Student: The target is a DUF1858 domain-containing protein from Lactobacillales, or possibly one domain of it.

Target sequence: MIQIKATTSVYDLVQAYPEIREIMVGIGFTKIAEPGMLNSVGRFVDLTKGARLMGIPFSTIQEAFAQAGYEVITDDK

Starting binder: SYEEDLEDLLEILINVVLYFYDRKKKAKKKKKKAKKILKKLKKNAEDADALEELRKLVEEAGDDGDGVYQMILIIIDRMLEVIAKAQ

Predicted structure:
């Protein structure tokens, strides 16, 4: 599995791994996944903040990314 | 935690609101008002009246259609929801 940090901005994640944008759409981050928004607001949002913005458990995001081959790493561990 | 949730949401809100006004023409006065409201929120992120004041100010500036306006409203609504759950 590819390791990604929960604290890396979603802009940086998609720059490194373009398919992450489609994963973001799948979990409901459709507005921030739009190219203009990703290039602007996406610099201020990471997966942890995204979970809080969406009001969903972070574990839901971790599972969706794991199914796509990405392990989301937190500083808590 | 509840405090971490509001702190993270406020951090996003500050950055997105400042970005929003930086893209507006002749918005210096409105940006200054927004910064004053954001200072209130930095002191008390549970200040629901300040969040509503910010919403009204952002609505006054208008939606440019790039999605940033709608993102600000989403963040404000999320913060108000978090505050309401804590009570």
């Amino acid at each position: 599995m590819i390791q990604i940090k929960a604290t890396t901005s979603v802009y940086d994640l998609v720059q490194a791994y373009p398919e992450i944008r489609e994963i973001m759409v799948g979990i409901g981050f459709t507005k921030i996944a739009e190219p203009g928004m990703l290039n602007s607001v996406g610099r201020f949002v990471d997966l942890t903040k995204g979970a809080r913005l969406m009001g969903i458990p972070f574990s839901t995001i971790q599972e969706a990314f794991a199914q796509a081959g990405y392990e989301v790493i937190t500083d808590d561990k | 935690s509840y405090e971490e949730d509001l702190e993270d949401l406020l951090e996003i809100l500050i950055n997105v609101v400042l970005y929003f006004y930086d893209r507006k023409k002749k918005a210096k006065k409105k940006k200054k008002k927004a910064k004053k409201i954001l200072k209130k929120l930095k002191k008390n992120a549970e200040d629901a009246d300040a969040l509503e004041e910010l919403r009204k100010l952002v609505e006054e500036a208008g939606d440019d259609g790039d999605g940033v306006y709608q993102m600000i409203l989403i963040i404000i609504d999320r913060m108000l929801e978090v505050i309401a759950k804590a009570q």

Tutor: Every structure and effect here comes from comparing computed models, with nothing measured.

Student: Can you tell me whether D5E improves or worsens binding? D5, in the binder's first helix, packs against the target's R52 and forms a salt bridge with it.

Tutor: It improves predicted binding, so this design becomes the reference. E5 still lies against R52 but loses the salt bridge, while the binder's R78 shifts its backbone hydrogen bond from the target's R52 to L53. The longer side chain may let the helices settle differently, though the contacts don't clearly explain the gain.

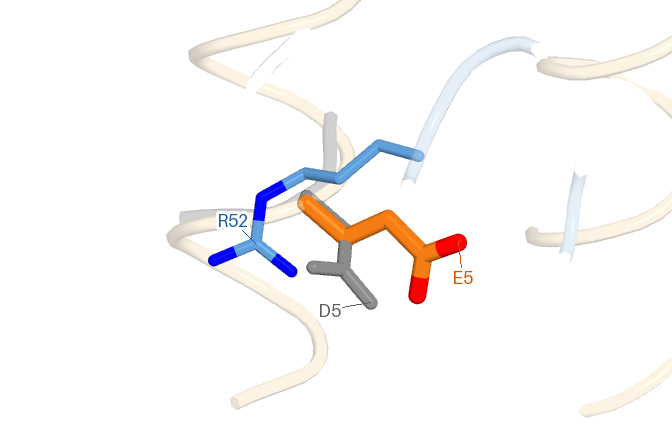
D5E beside the target's R52, with the old side chain in gray, the new one in orange and target residues in blue. Each close-up shows one of several predicted models, with close polar atoms joined by dashes; some don't hold up in repeat predictions, and the text doesn't count them.

Student: Does E4F sacrifice binding strength? The binder's neighboring E4 also has a salt bridge to R52.

Tutor: Yes, predicted strength drops, and we keep E4. Phenylalanine only grazes R52. It probably gives up an attraction between opposite charges without finding a surface for its ring in return.

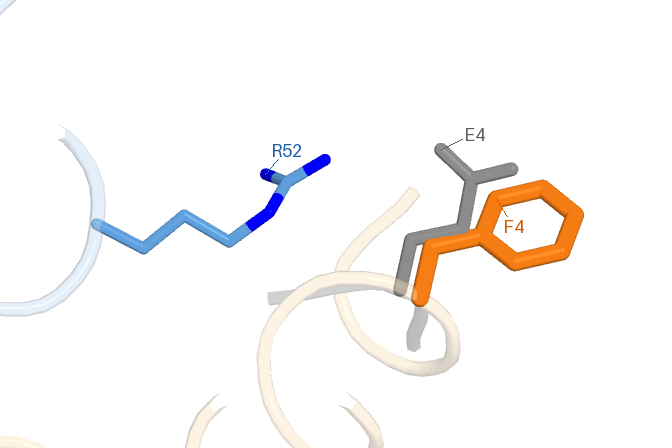
E4F and the target's R52.

Student: Tell me whether V16F/R78M affects binding. The binder's V16 rests on the target's V41, and R78, in helix 4, hydrogen-bonds to the backbone of the target's L53 and M54.

Tutor: It seems to: predicted binding weakens sharply, and the reference stands. The model cannot place this binder with confidence, so there are no new contacts to trust. Phenylalanine may crowd V41, and methionine cannot donate arginine's hydrogen bonds, but either replacement or both could be responsible.

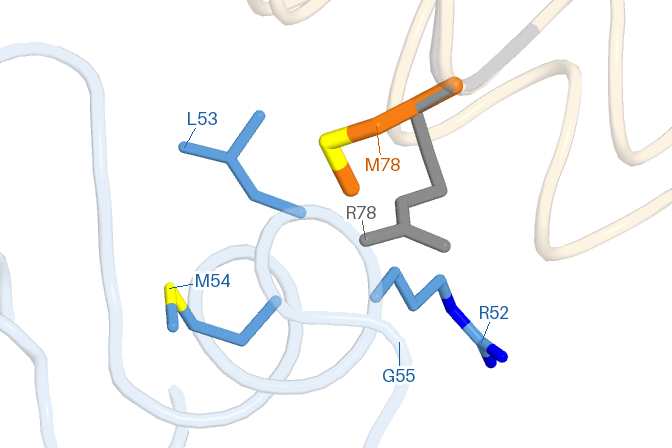
R78M laid onto the earlier design's pose, with the target's R52, L53, M54 and G55.

Student: Does A84K improve or worsen binding? A84, near the end of the binder's helix 4, has no lasting contact with the target.

Tutor: Neither; it looks neutral in the prediction, and A84 stays. Lysine finds no steady partner either, so the position is probably too far from the interface for the added charge to matter.

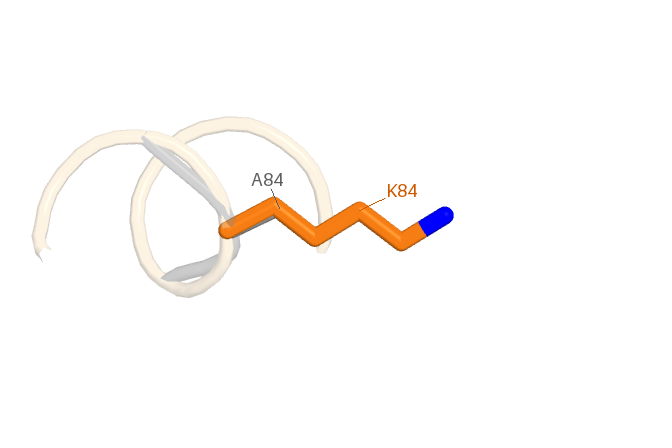
A84K, with no target residue near enough to be drawn.

Student: Does L9W cost any binding strength? L9, in the binder's first helix, sits against the target's R52 and L53.

Tutor: Yes, a great deal is predicted to be lost, so we keep leucine. Tryptophan touches the same residues, but the binder's D8 stops packing on R52, and its M71 and I74 come away from the target's K31. The bulky ring may act as a wedge where leucine fits snugly.

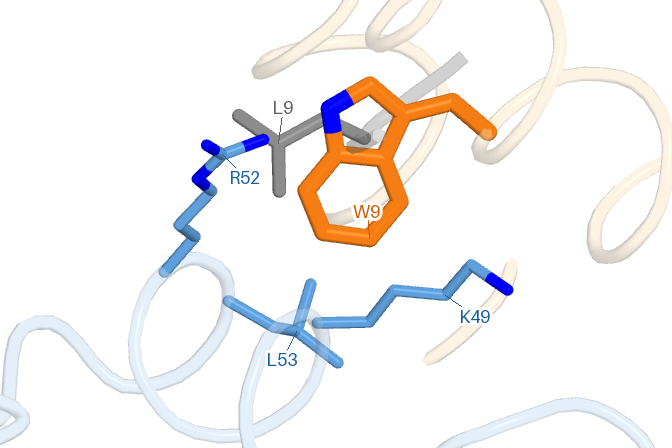
L9W with the target's K49, R52 and L53.

Student: Tell me whether R78H on its own affects binding. The binder's arginine reaches the backbone of the target's L53 and M54.

Tutor: It seems to: modelled binding is much weaker, and R78 stays. Histidine bonds to the backbone of R52 instead. The binder's Q70 loses a hydrogen bond to the target's K31, I74 leaves that same lysine, and M71 leaves the target's I32. A shorter, more rigid donor may pull helix 4 out of position.

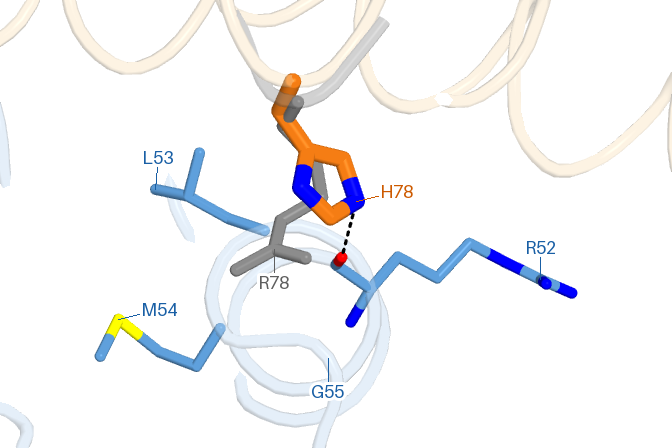
R78H with the target's R52, L53, M54 and G55.

Student: Can you tell me whether M71F improves or worsens binding? M71, in the binder's helix 4, touches the target's K31, I32 and M37.

Tutor: It improves predicted binding and gives us a new reference. F71 leaves K31, keeps I32 and M37, and reaches V41, V45 and L53. The flat, nonpolar ring appears to fill this hydrophobic patch better than a slender methionine. The binder's Y19 also gains contact with V41, while R78 packs on L53 and moves its backbone hydrogen bond from there to R52.

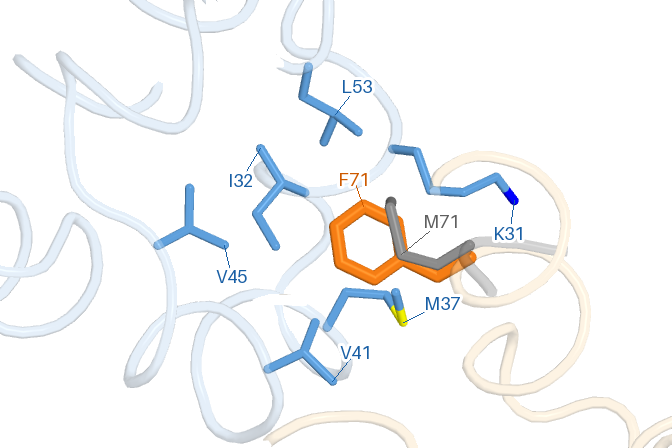
M71F among the target's K31, I32, M37, V41, V45 and L53.

Student: Does D66P sacrifice binding strength? D66 lies in the binder's loop before helix 4 and only brushes the target's M37.

Tutor: Yes, predicted strength falls, so D66 remains. Proline is just as marginal a partner for M37, and the binder's Y19 loses touch with the target's V41. The effect is probably indirect: proline restricts the backbone and may change how the loop positions the helices.

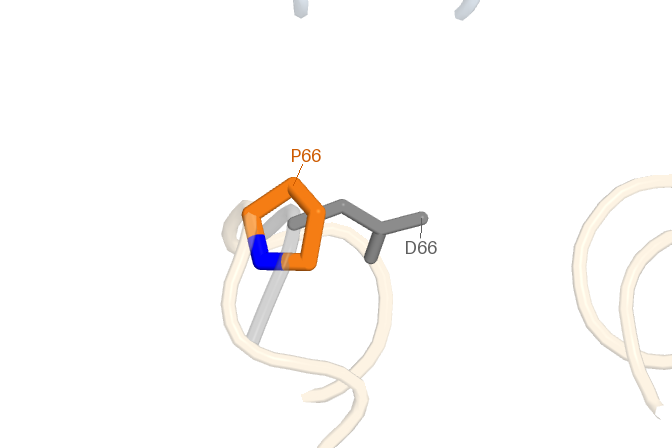
D66P, with no target residue close enough to appear.

Student: Tell me whether I74K changes how well the binder binds. I74, in its helix 4, packs against the target's K31.

Tutor: It doesn't appear to; the prediction is about level, and the reference is unchanged. K74 lies against the target's L53 instead, while the binder's Y19 loses V41 and its F71 loses I32. Lysine's long carbon chain can pack on a leucine, which may offset those losses.

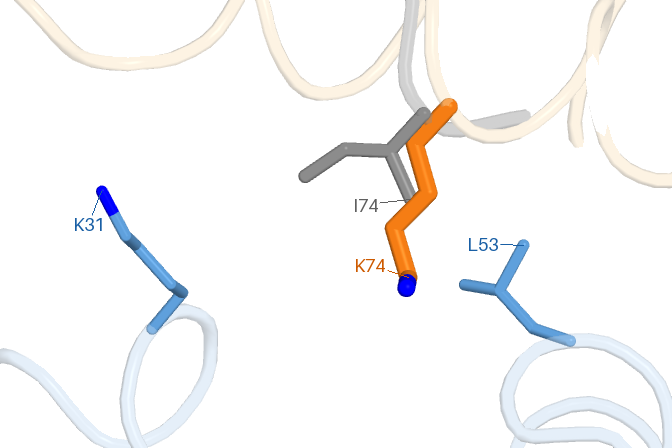
I74K with the target's K31 and L53.

Student: Does G67W improve or worsen binding? G67, in the binder's loop, makes only glancing contact with the target's M37.

Tutor: It worsens predicted binding greatly, and we keep glycine. Tryptophan does pack against the target's G36 and M37, so added contact alone doesn't account for the result. Glycine can adopt backbone angles that other residues resist, and this loop may need that freedom or lack room for a large ring.

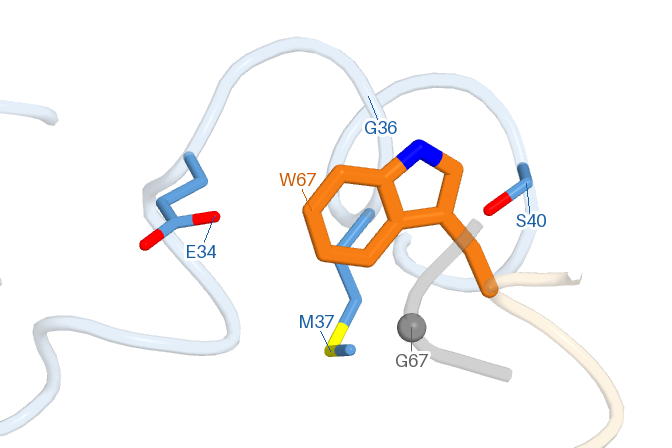
G67W near the target's E34, G36, M37 and S40.

Student: Does E11D/I74Q sacrifice binding strength? The binder's E11, in helix 1, packs and forms a salt bridge with the target's K49, and its I74 still touches K31.

Tutor: No, predicted strength improves, and both replacements enter the reference. D11 keeps the packing and the salt bridge with a shorter side chain, and Q74 moves to the target's L53. Aspartate may hold the charge pair more firmly, or uncharged glutamine may suit this edge of the interface. Neither is seen alone, and lysine at 74 also reached L53 without a gain, so I can't assign the credit.

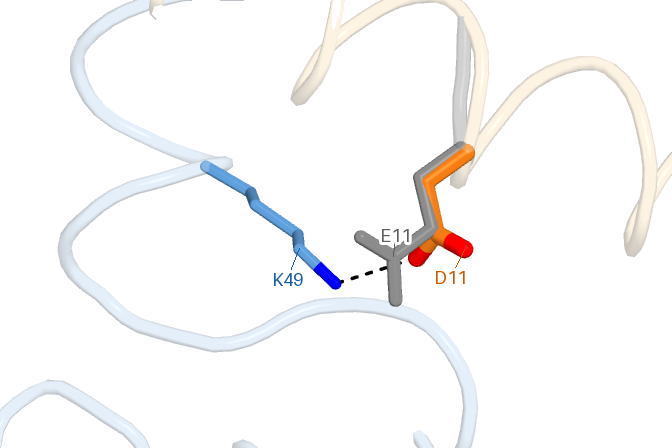
E11D and the target's K49.

Student: Tell me whether N15Y/F71L affects binding. The binder's N15, in helix 1, rests on the target's F44, and F71 covers the patch of I32, M37, V41, V45 and L53.

Tutor: It seems to: predicted binding weakens greatly, so neither is kept. Y15 still touches F44, but L71 holds only M37 and L53. The binder's L9 leaves L53, and D11 loses both packing and salt bridge with K49. New contacts from its V68 to M37 and its R78 to the target's G55 don't compensate. Leucine may underfill the patch, but this pair cannot separate that from the tyrosine's effect.

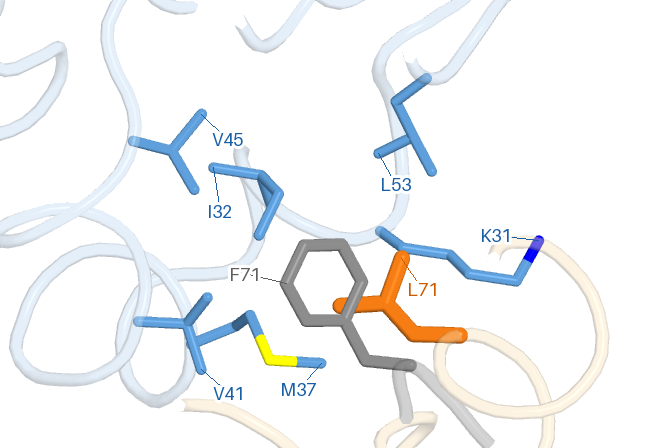
F71L with the target's K31, I32, M37, V41, V45 and L53.

Student: Then does N15Y alone improve or worsen binding, given the asparagine's contact with the target's F44?

Tutor: It worsens predicted binding greatly, and N15 stays. Y15 now packs on the target's V41 and hydrogen-bonds to the backbone of S40. The binder's D11 gains F44 and its I12 gains L53, but E4 loses its salt bridge to R52, and D8 and D11 stop packing on K49. In both designs the large ring seems to displace helix 1. Since tyrosine is this damaging by itself, the previous design tells us little about F71L.

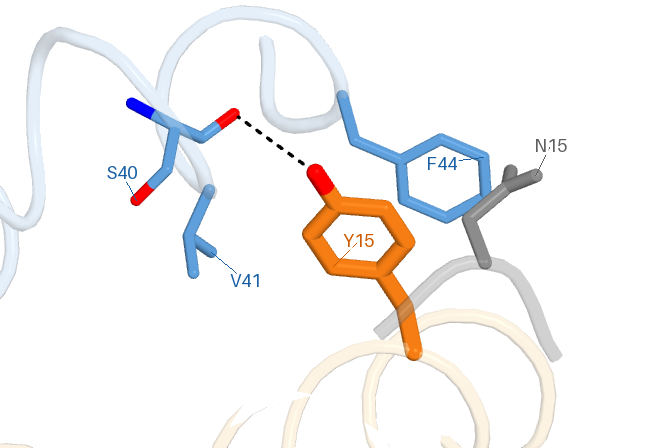
N15Y with the target's S40, V41 and F44.

Student: Does Y19F give up any binding strength? Y19, farther along the binder's first helix, lies against the target's S40, V41 and F44.

Tutor: No, predicted strength is preserved, though with no gain the reference keeps tyrosine. F19 touches the same residues, which suggests that the ring does the packing and the hydroxyl adds little.

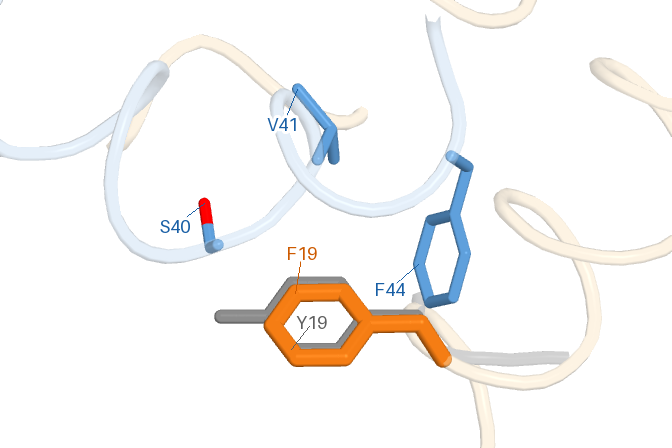
Y19F against the target's S40, V41 and F44.

Student: Tell me whether D8L/V16L affects binding. The binder's D8 packs against the target's K49 and R52, with a salt bridge to R52, while its V16 sits on V41.

Tutor: It seems to: predicted binding is far weaker, and both are dropped. No reliable bound arrangement emerges. Leucine at 8 removes a negative charge beside two positive residues, and leucine at 16 may be too large. Both designs that enlarge V16 lose a dependable pose, but each carries another replacement, so that remains a suspicion.

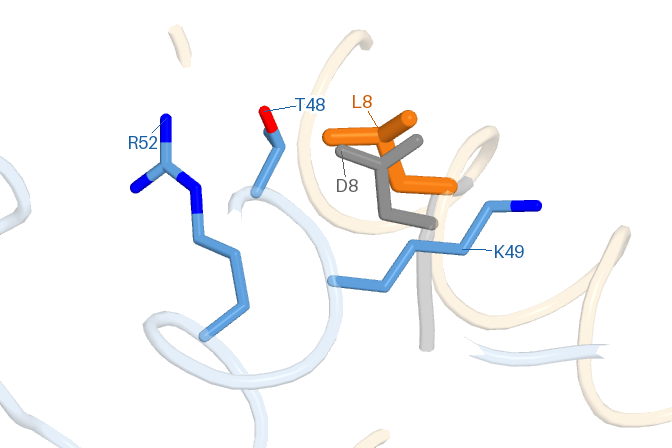
D8L with the target's T48, K49 and R52.

Student: Can you tell me whether E4Y/I75P improves or worsens binding? The binder's E4 forms its salt bridge with the target's R52, and I75, in helix 4, packs on L53.

Tutor: It worsens predicted binding, and the reference holds. Y4 hardly reaches R52, while P75 still touches L53. The binder's F71 trades V45 for K31, Q74 gains a hydrogen bond to L53's backbone, and Y19 and V68 both leave V41. Losing the acid could be enough, as E4F suggests. Proline may also distort helix 4, but its share is unknown.

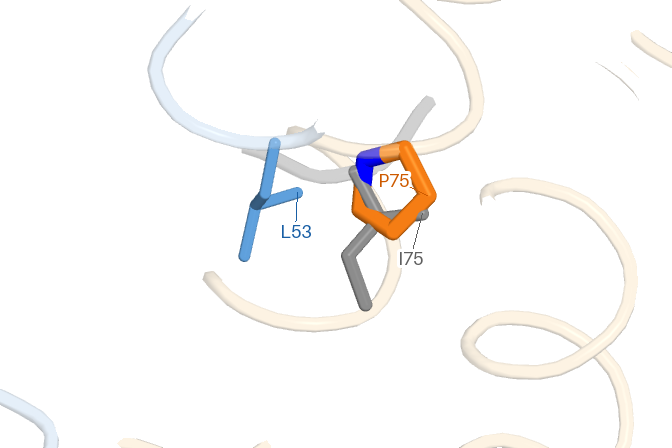
I75P beside the target's L53.

Student: Does R78H sacrifice binding strength in the present reference? Here the binder's R78 hydrogen-bonds to the backbone of the target's R52 and packs on L53.

Tutor: Yes, the predicted loss is again large, so arginine stays. H78 keeps the hydrogen bond but not the packing. The binder's Q74 also leaves L53, and its Y19 and V68 leave V41. Histidine makes a backbone bond in both settings, so arginine's length, flexibility or charge probably matters beyond that bond.

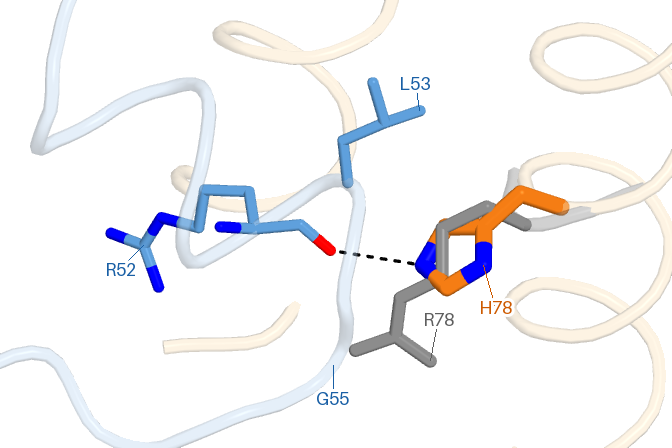
R78H with the target's R52, L53 and G55.

Student: Tell me whether Q70S affects binding. Q70, in the binder's helix 4, now only skims the target's K31.

Tutor: It doesn't appear to; predicted binding is about the same, and we keep Q70. Serine scarcely meets K31 either, so shortening this polar side chain probably removes little of use.

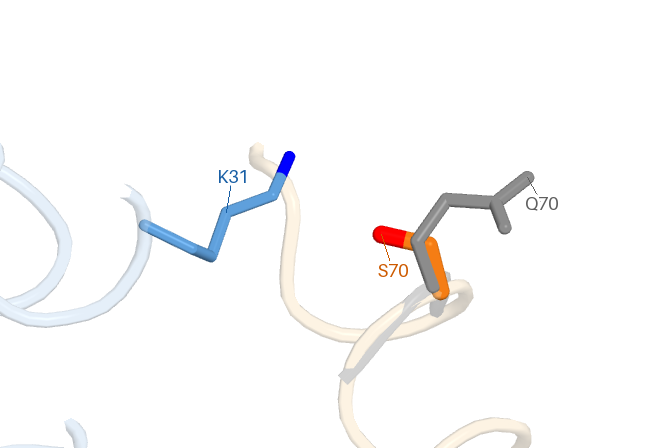
Q70S and the target's K31.

Student: Which design comes out best overall?

Tutor: The one carrying D5E/E11D/M71F/I74Q. It is predicted to bind far better than the starting binder, and its interface is modelled with confidence.

Final binder: SYEEELEDLLDILINVVLYFYDRKKKAKKKKKKAKKILKKLKKNAEDADALEELRKLVEEAGDDGDGVYQFILQIIDRMLEVIAKAQ

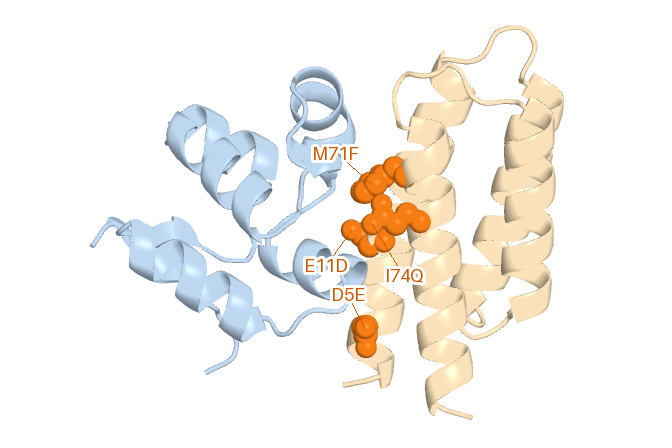
The whole final complex, with the target in pale blue, the binder in pale orange and the side chains that differ from the start as orange spheres.

Student: So what does this target want from a binder?

Tutor: The predictions favor acids along helix 1, facing the target's positive residues. The binder's E4 and D8 form salt bridges with R52, and D11 forms one with K49. Glutamate does better than aspartate at 5, and I12 adds packing against K49.

They also favor well-fitted nonpolar side chains on the target's hydrophobic surface. Phenylalanine at binder position 71 spans I32, M37, V41, V45 and L53. The binder's L9, Q74 and I75 gather around L53, and its V16 and V68 meet V41. Beside the target's F44, the models favor compact asparagine at 15 and accept tyrosine or phenylalanine at 19. At 78 they favor arginine, which both bonds to the target's backbone and lies on L53. Positions 70 and 84 look tolerant of the replacements seen.

By the same predictions, avoid large rings at 9, 15 and 67, an aromatic in place of the acid at 4, proline at 66 and histidine at 78. Be cautious about enlarging V16, removing the charge at 8 or putting proline at 75, though those appear only alongside other replacements.